An aspartate in a loop near the N-terminus of ribosomal RNA small subunit methyltransferase E, from an unclassified Zixibacteria organism, marks one edge of this site. Beyond it lie a largely hydrophobic stretch of loop and a helix bearing lysines. The binder is a nanobody, and both chains are numbered sequentially. All structures and outcomes here are computed from models of the interface, not measured.

Target: MTPIYYTLPDNIVEDLLYLKDAEAHHARNVMRLKIGDPLMAVDGVGNAYNCMIEKSSKNELCCKIVSKVRNFGEPMCRITLAAGLSTGYKFDEVIQRCTELGVSRFIPMLTEKSKIKIENDNRIKTRLNRWSKVAAASMKQTRRSYLPVIEPIVDFQSALKMVRDIPGRIVFDPTYGKNGLDSISFSPEDKQTCLFIGPESGFSADEIKDAEEQGCHVVTLGKRVLRTENASPAAVAIIMNLFCELR

Starting nanobody: QVQLVESGGGLVQTGGSLRLSCAASGRTYLVQVMGWFRQAPGKEREFVSSIIWFDGSTFYANSVKGRFTISRDNAKNTVYLQMNSLKAEDTAVYYCAAARYGYGRLSLEEKYAYWGQGTQVTVSS

Co-folded model of the target and the binder:
């Protein structure tokens, strides 16, 4: 499959689209694209553009827009994933896999039972910068047109507040989830949901109580305890299937 | 919860150079973009330049391309605007600004949630 390129709306003026720096280098030097060649670019806000290269220079490709497709590669449903952080690159894998499955918004959490601590703001910033790069790369690789949002790292109560207007709010927990997802009645017209996946140790009793008081459904992913990096894509896949986005 | 402090403004002759700095403090992890706007007397505030923190991508208003360079120092949470070949029309109060999200149209003033108090740049002939 041919690569999809990414450019900000600021680089789209009338019927011209500009690829700059790394995107231009990849198109010109890696893919060997020339003037007159077609390419596709996305703007990260739901638009894809079929283009033809019109001018080429050292750090920039100027492309003529031939056509525009709205919501290219995007599901009709909108999934927010609020997931507990763990050590290593596990959250990078969550972003990559769950973007491929259709998630549009990630809320990284440090919850009461999280085993890691992030000691200072520079370490938080470094992680958010890395995850933003993973999200952009994953959008291009999976051929989507909406850049997934990476929210600041927050605690569970803050995450609940951030998503209070989302109608389908589901907490997956191996300890407090007694029934599976099939115990929940979904409104057919409500295709917006938020999924909460805890850290390895799950959520605290107080966190679960807070979620229930806010109207969240607390469910399980079955009898086996899943690692966070497996639970997240599994939960997303089940929800995407329920919304008929895997057919 | 993010504070922005500009420095480096002043008086300079046409053709001269100045370097503006903007130090961010507080919860700096809330922002993905930092940039500069300017406002000349009697005019609306206009976009000058911005940089996306996670990948270093830079954007410039047409009026400053080739003359101004935006850069960053991650360790100091500081963004710089190197202004060369200054013209009388560059006279303005320069504002540092920061946005939460690094997507969408970053030249739009409403994308920026945090603002500095501004620093005066005056270019005399």
């Amino acid at each position: 499959m041919t690569p999809i390129y990414y450019t900000l709306p600021d680089n789209i003026v009338e019927d011209l689209l500009y690829l700059k720096d790394a995107e231009a280098h990849h198109a010109r030097n890696v893919m060997r694209l020339k003037i007159g060649d077609p390419l596709m670019a996305v703007d990260g806000v739901g638009n894809a553009y079929n283009c033809m290269i019109e001018k080429s220079s050292k750090n920039e490709l100027c492309c003529k827009i031939v056509s525009k497709v709205r919501n290219f590669g995007e599901p009709m449903c909108r999934i927010t994933l609020a997931a507990g952080l763990s050590t290593g690159y596990k959250f990078d894998e969550v972003i990559q896999r769950c973007t491929e499955l259709g998630v549009s918004r990630f809320i990284p959490m440090l919850t009461e039972k999280s085993k890691i601590k992030i000691e200072n703001d520079n370490r938080i910033k470094t992680r958010l910068n890395r995850w933003s790069k993973v999200a952009a790369a994953s959008m291009k690789q999976t051929r989507r047109s909406y850049l997934p949002v990476i929210e600041p790292i927050v605690d569970f109560q803050s995450a609940l507040k951030m998503v209070r207007d989302i109608p389908g709010r589901i907490v997956f927990d191996p300890t407090y989830g007694k029934n599976g997802l099939d115990s929940i009645s979904f409104s057919p017209e409500d295709k917006q949901t938020c999924l909460f996946i805890g850290p390895e140790s799950g959520f605290s009793a107080d966190e679960i109580k807070d979620a229930e008081e806010q109207g969240c459904h607390v469910v399980t992913l079955g009898k086996r305890v899943l690692r966070t990096e497996n639970a997240s894509p599994a939960a997303v896949a089940i929800i995407m299937n329920l919304f008929c986005e895997l057919r | 919860q993010v504070q922005l402090v500009e420095s480096g403004g002043g008086l300079v002759q046409t053709g001269g150079s100045l370097r503006l700095s903007c130090a961010a403090s507080g919860r700096t992890y809330l922002v993905q973009v930092m940039g500069w706007f300017r406002q000349a007397p009697g005019k609306e505030r206009e976009f000058v330049s911005s940089i996306i923190w996670f990948d270093g991508s830079t954007f410039y208003a047409n009026s400053v391309k080739g003359r101004f360079t935006i850069s960053r120092d991650n360790a100091k949470n500081t963004v710089y605007l190197q202004m060369n070949s200054l013209k009388a029309e560059d006279t303005a109060v320069y504002y540092c600004a920061a946005a939460r999200y690094g997507y969408g149209r970053l030249s739009l003033e409403e994308k920026y949630a945090y603002w500095g108090q501004g620093t005066q740049v005056t270019v005399s002939s």

Initially, the nanobody's CDR3 reaches the target's aspartate, D10, along with V149 and E151. CDR1 and CDR2 lie against the helix from D121 to K133, and CDR2 also meets L8 and N11. Substitutions always refer to the nanobody, and each candidate is compared with the working design, the best so far.

## Arginine at 32

Q32->R in CDR1 is expected to reduce affinity sharply. The glutamine only grazes the target's S132 and I150, and with arginine the complex cannot be modelled reliably. The starting sequence remains the working design.

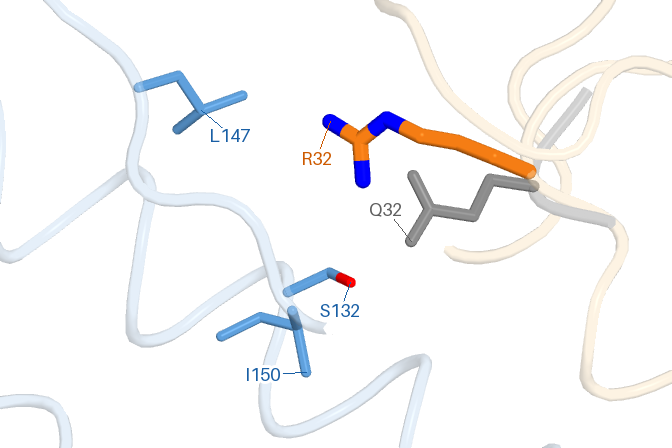
Q32->R overlaid on the earlier pose near target S132, L147 and I150, with the old side chain gray, the new one orange and target residues blue. Each close-up shows one of several predicted models, with close polar atoms joined by dashes; a bond that most other predictions lack is treated as absent in the text.

## Positions 32 and 102

Pairing Q32->R with G102->P in CDR3 is expected to enhance affinity. R32 now hydrogen-bonds to the target's S132 and the backbone of L128 and I150, a job suited to its long reach and polar tip. P102 keeps the glycine's faint contact with target Y6 and L8 and also brushes L147. Since arginine alone fares badly, proline may stiffen CDR3 in a shape that accommodates it, though proline is not tested separately. Both substitutions enter the working design.

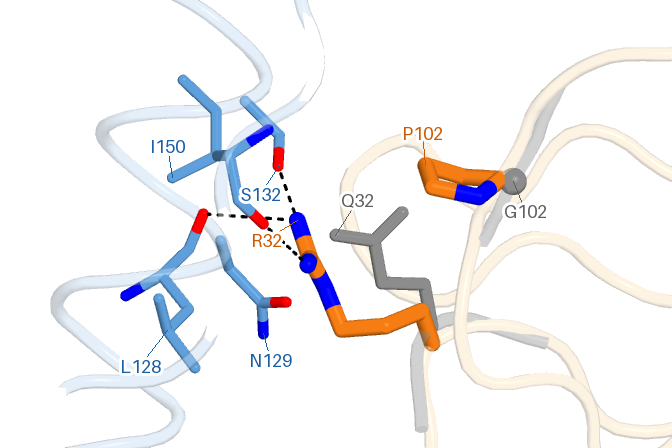
Q32->R and G102->P, with target L128, N129, S132 and I150.

## Histidine at 107

A large drop in affinity is expected from S107->H in CDR3. The serine hydrogen-bonds to target D10 through both backbone and side chain, whereas the histidine candidate has no dependable pose. A bulky ring probably cannot reproduce the small hydroxyl's close approach, and serine stays.

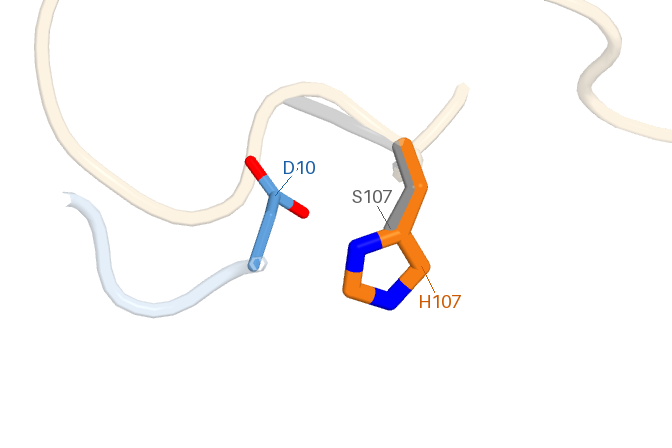
S107->H overlaid on the earlier pose beside target D10.

## Tryptophan at 29

Y29->W in CDR1 is expected to leave affinity about the same. Both rings rest against the target's D121, I124, K125 and L128, although tryptophan gives up P152. This helical surface seems to accept either aromatic, and tyrosine is retained.

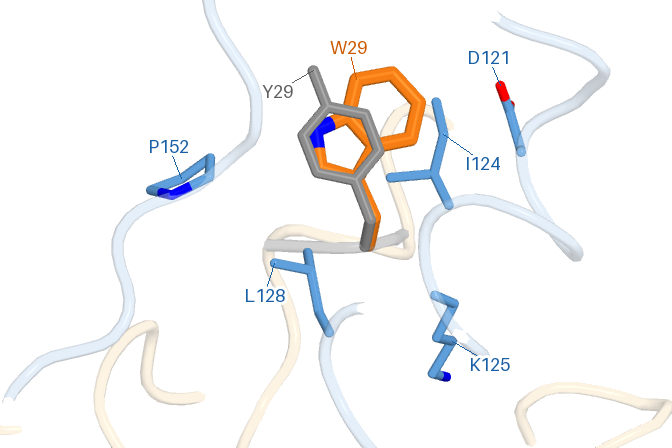
Y29->W, with target D121, I124, K125, L128 and P152.

## Histidine at 26

With G26->H in CDR1, affinity is expected to fall steeply. The glycine scarcely reaches target D121, so contacts do not explain why the pose becomes uncertain. The loop may need glycine's backbone freedom, and the working design keeps it.

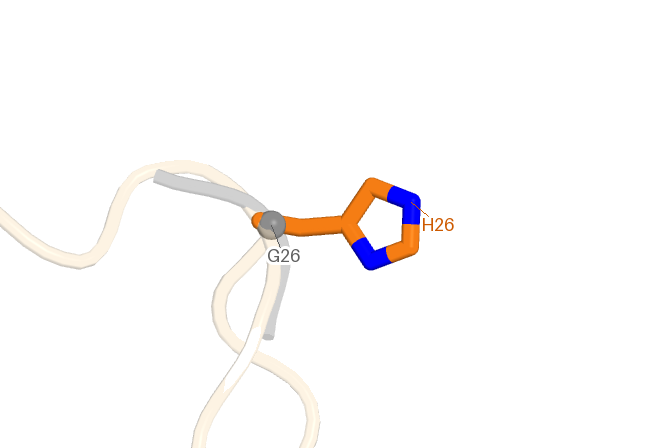
G26->H overlaid on the earlier pose, with no target residue close enough to draw.

## Positions 59, 104 and 107

Together, F59->Y in CDR2 and G104->F and S107->N in CDR3 are expected to reduce affinity greatly. In the working design, F59 lies against target L8 and N11, G104 skims L8, P9, D10 and V45, and S107 bonds to D10. The candidate cannot be placed with confidence and is dropped. Crowding at 104 or disturbed bonding at 107 is plausible, but the effects cannot be separated.

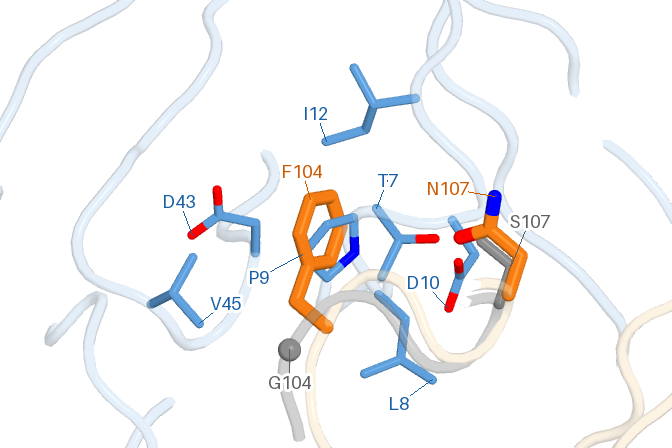
G104->F and S107->N overlaid on the earlier pose near target L8, P9, D10 and V45.

## Positions 33, 59 and 110

The combination of V33->A in CDR1, F59->S in CDR2 and E110->S in CDR3 is expected to enhance affinity. Positions 33 and 110 have no persistent target contact before or after, while S59 trades the ring's packing for a hydrogen bond to target N11.

Nearby, the nanobody's S57 settles against L8, its T58 backbone bonds to N11, and its K65 forms a salt bridge with target E60. Meanwhile its Y29 and L30 leave P152, and R105 stops packing against D10. A smaller residue at 59 may let CDR2 sit closer, but the gain belongs to the set, and all three carry forward.

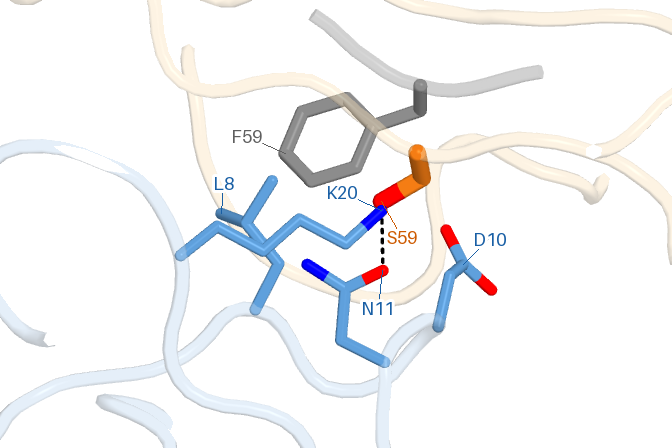
F59->S, with target L8, D10, N11 and K20.

## Positions 105 and 106

R105->S with L106->F in CDR3 is expected to reduce affinity substantially. R105 packs against target P9, hydrogen-bonds to its backbone and forms a salt bridge with D10; serine offers only a hydrogen bond to D10. F106 preserves the leucine's backbone bond to D10 and adds contact with L8. That addition probably cannot repay the lost charge pairing and P9 contacts, and neither substitution is kept.

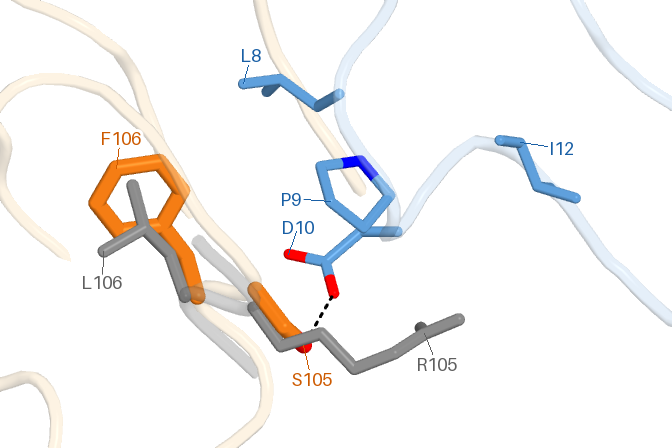
R105->S and L106->F, with target L8, P9, D10 and I12.

## Positions 59 and 107

Affinity is expected to decline heavily with S59->L and S107->E, and no trustworthy pose emerges. Leucine's side chain cannot make the hydrogen bond to target N11, while glutamate would bring a like charge toward D10. Either could be responsible, and both serines remain.

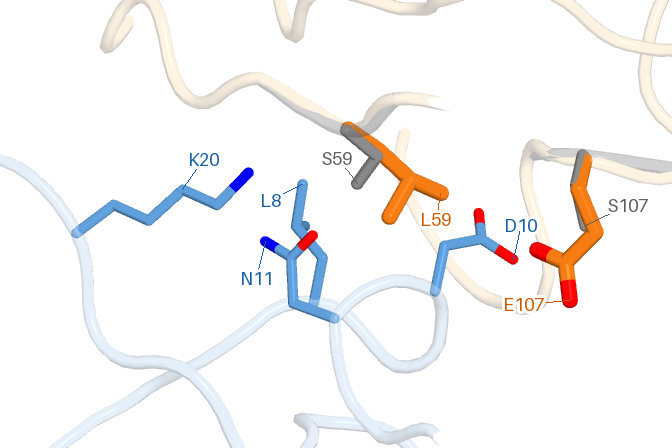
S59->L and S107->E overlaid on the earlier pose near target L8, D10, N11 and K20.

## Positions 32 and 59

The candidate carrying R32->Y and S59->F is expected to reduce affinity markedly. Its pose is uncertain, and it removes the side chains that bond to target L128, S132, I150 and N11. Because earlier working designs accommodate F59, suspicion leans toward the loss of arginine, although the surroundings have since changed. The working design stands.

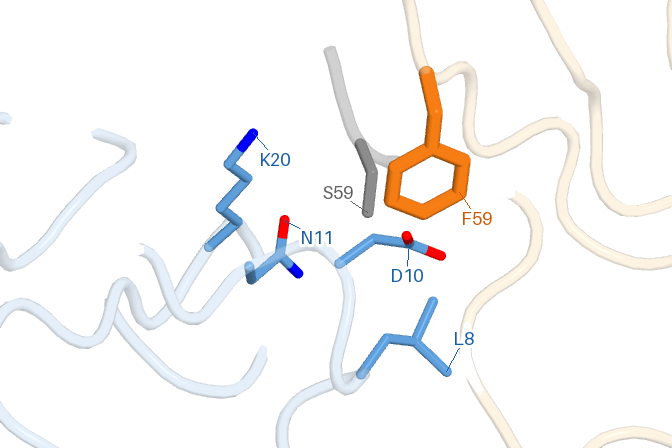
S59->F, with target L8, D10, N11 and K20.

## Glutamine at 106

L106->Q is expected to cause a major loss of affinity, with no reliable placement of the nanobody. Leucine bonds to target D10 through its backbone, which glutamine could also do, so that contact does not explain the result. A nonpolar side chain may help shape CDR3 beside target L8, and leucine is kept.

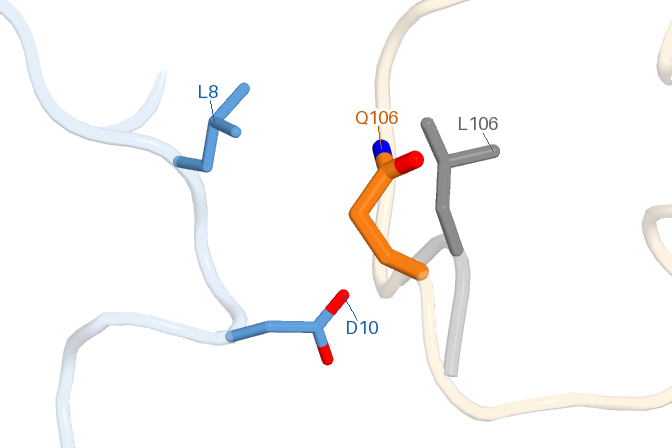
L106->Q overlaid on the earlier pose near target L8 and D10.

## Position 29 revisited

In the current working design, Y29->W is again expected to make little difference to affinity. This time both residues cover the same target patch of D121, I124, K125 and L128. The larger ring finds no new partner, so tyrosine stays.

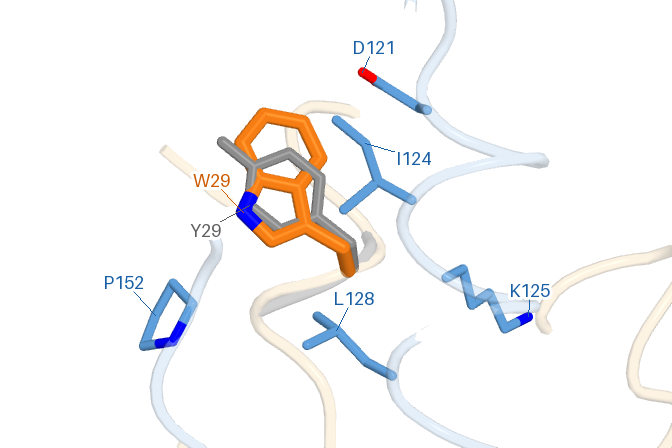
Y29->W, with target D121, I124, K125, L128 and P152.

## Methionine at 103

Y103->M in CDR3 is expected to enhance affinity. Tyrosine rests on target V149, whereas methionine reaches both V149 and L147, probably because its flexible nonpolar chain follows this surface better than a flat ring. The nanobody's Y29 and L30 regain target P152, although its K65 loses the salt bridge to E60. M103 joins the working design.

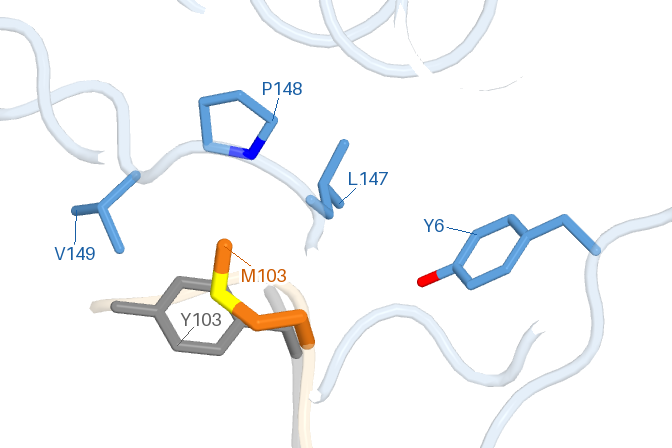
Y103->M, with target Y6, L147, P148 and V149.

## Positions 52, 53 and 104

Introducing I52->T and W53->F in CDR2 with G104->D in CDR3 is expected to reduce affinity considerably, and leaves the pose in doubt. The first two shrink side chains that lie against target L8 and K125, respectively. The third places an acid where glycine just reaches target P9, V45 and the acidic D10. None can be blamed individually, and none is adopted.

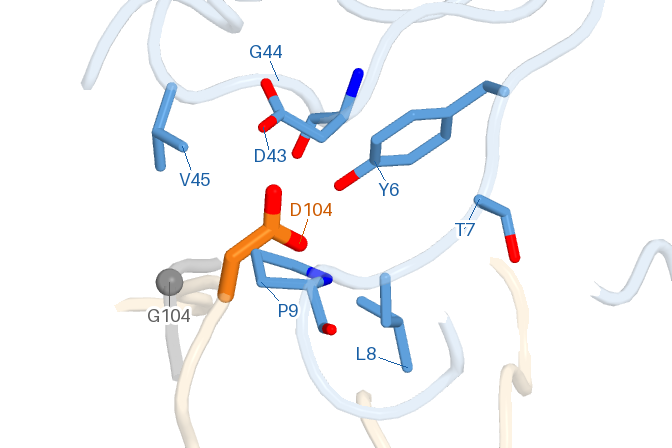
G104->D overlaid on the earlier pose near target L8, P9, D43 and V45.

## Aspartate at 54

For F54->D in CDR2, a severe reduction in affinity is expected. The phenyl ring spans the target's N129, S132, K133, A136 and L147, while the aspartate candidate finds no convincing pose. A short, charged side chain presumably cannot replace that broad packing, even with a lysine nearby. Phenylalanine remains.

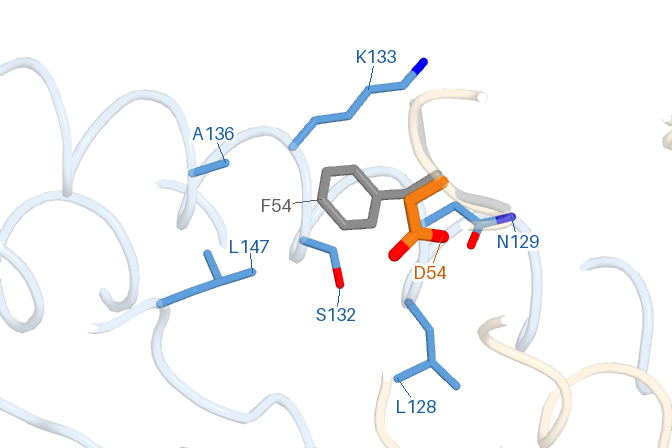
F54->D overlaid on the earlier pose near target N129, S132, K133, A136 and L147.

## What the target asks of a binder

The best design carries Q32->R, V33->A, F59->S, G102->P, Y103->M and E110->S. Its interface is modelled with confidence, and its predicted affinity is far above that of the start.

Final nanobody: QVQLVESGGGLVQTGGSLRLSCAASGRTYLVRAMGWFRQAPGKEREFVSSIIWFDGSTSYANSVKGRFTISRDNAKNTVYLQMNSLKAEDTAVYYCAAARYPMGRLSLESKYAYWGQGTQVTVSS

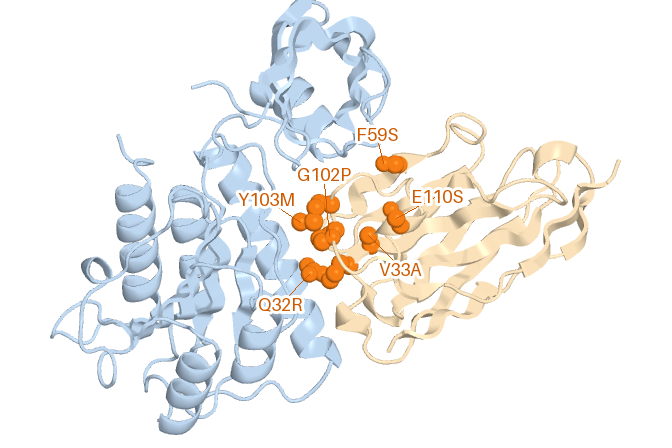
The final complex, with the target pale blue, the nanobody pale orange and the side chains that differ from the start as orange spheres.

At the target's D10 loop, the predictions favor a positive charge at nanobody position 105, leucine at 106 and a small hydroxyl at 107, with S59 bonding to neighboring N11. Along the helix they favor aromatic side chains: tyrosine or tryptophan at 29 and phenylalanine at 54. Arginine at 32 links that helix to target I150, but is favored only in the company of P102. Flexible, nonpolar M103 suits target L147 and V149, while the nanobody's I52, W53 and Y101 supply further packing whose individual value is untested.

The predictions argue against bulk at 107, a polar replacement at 106, an acid at 54 and histidine in place of G26. More tentatively, since the evidence comes from combined substitutions, they discourage enlarging G104 or bringing negative charge close to the target's D10.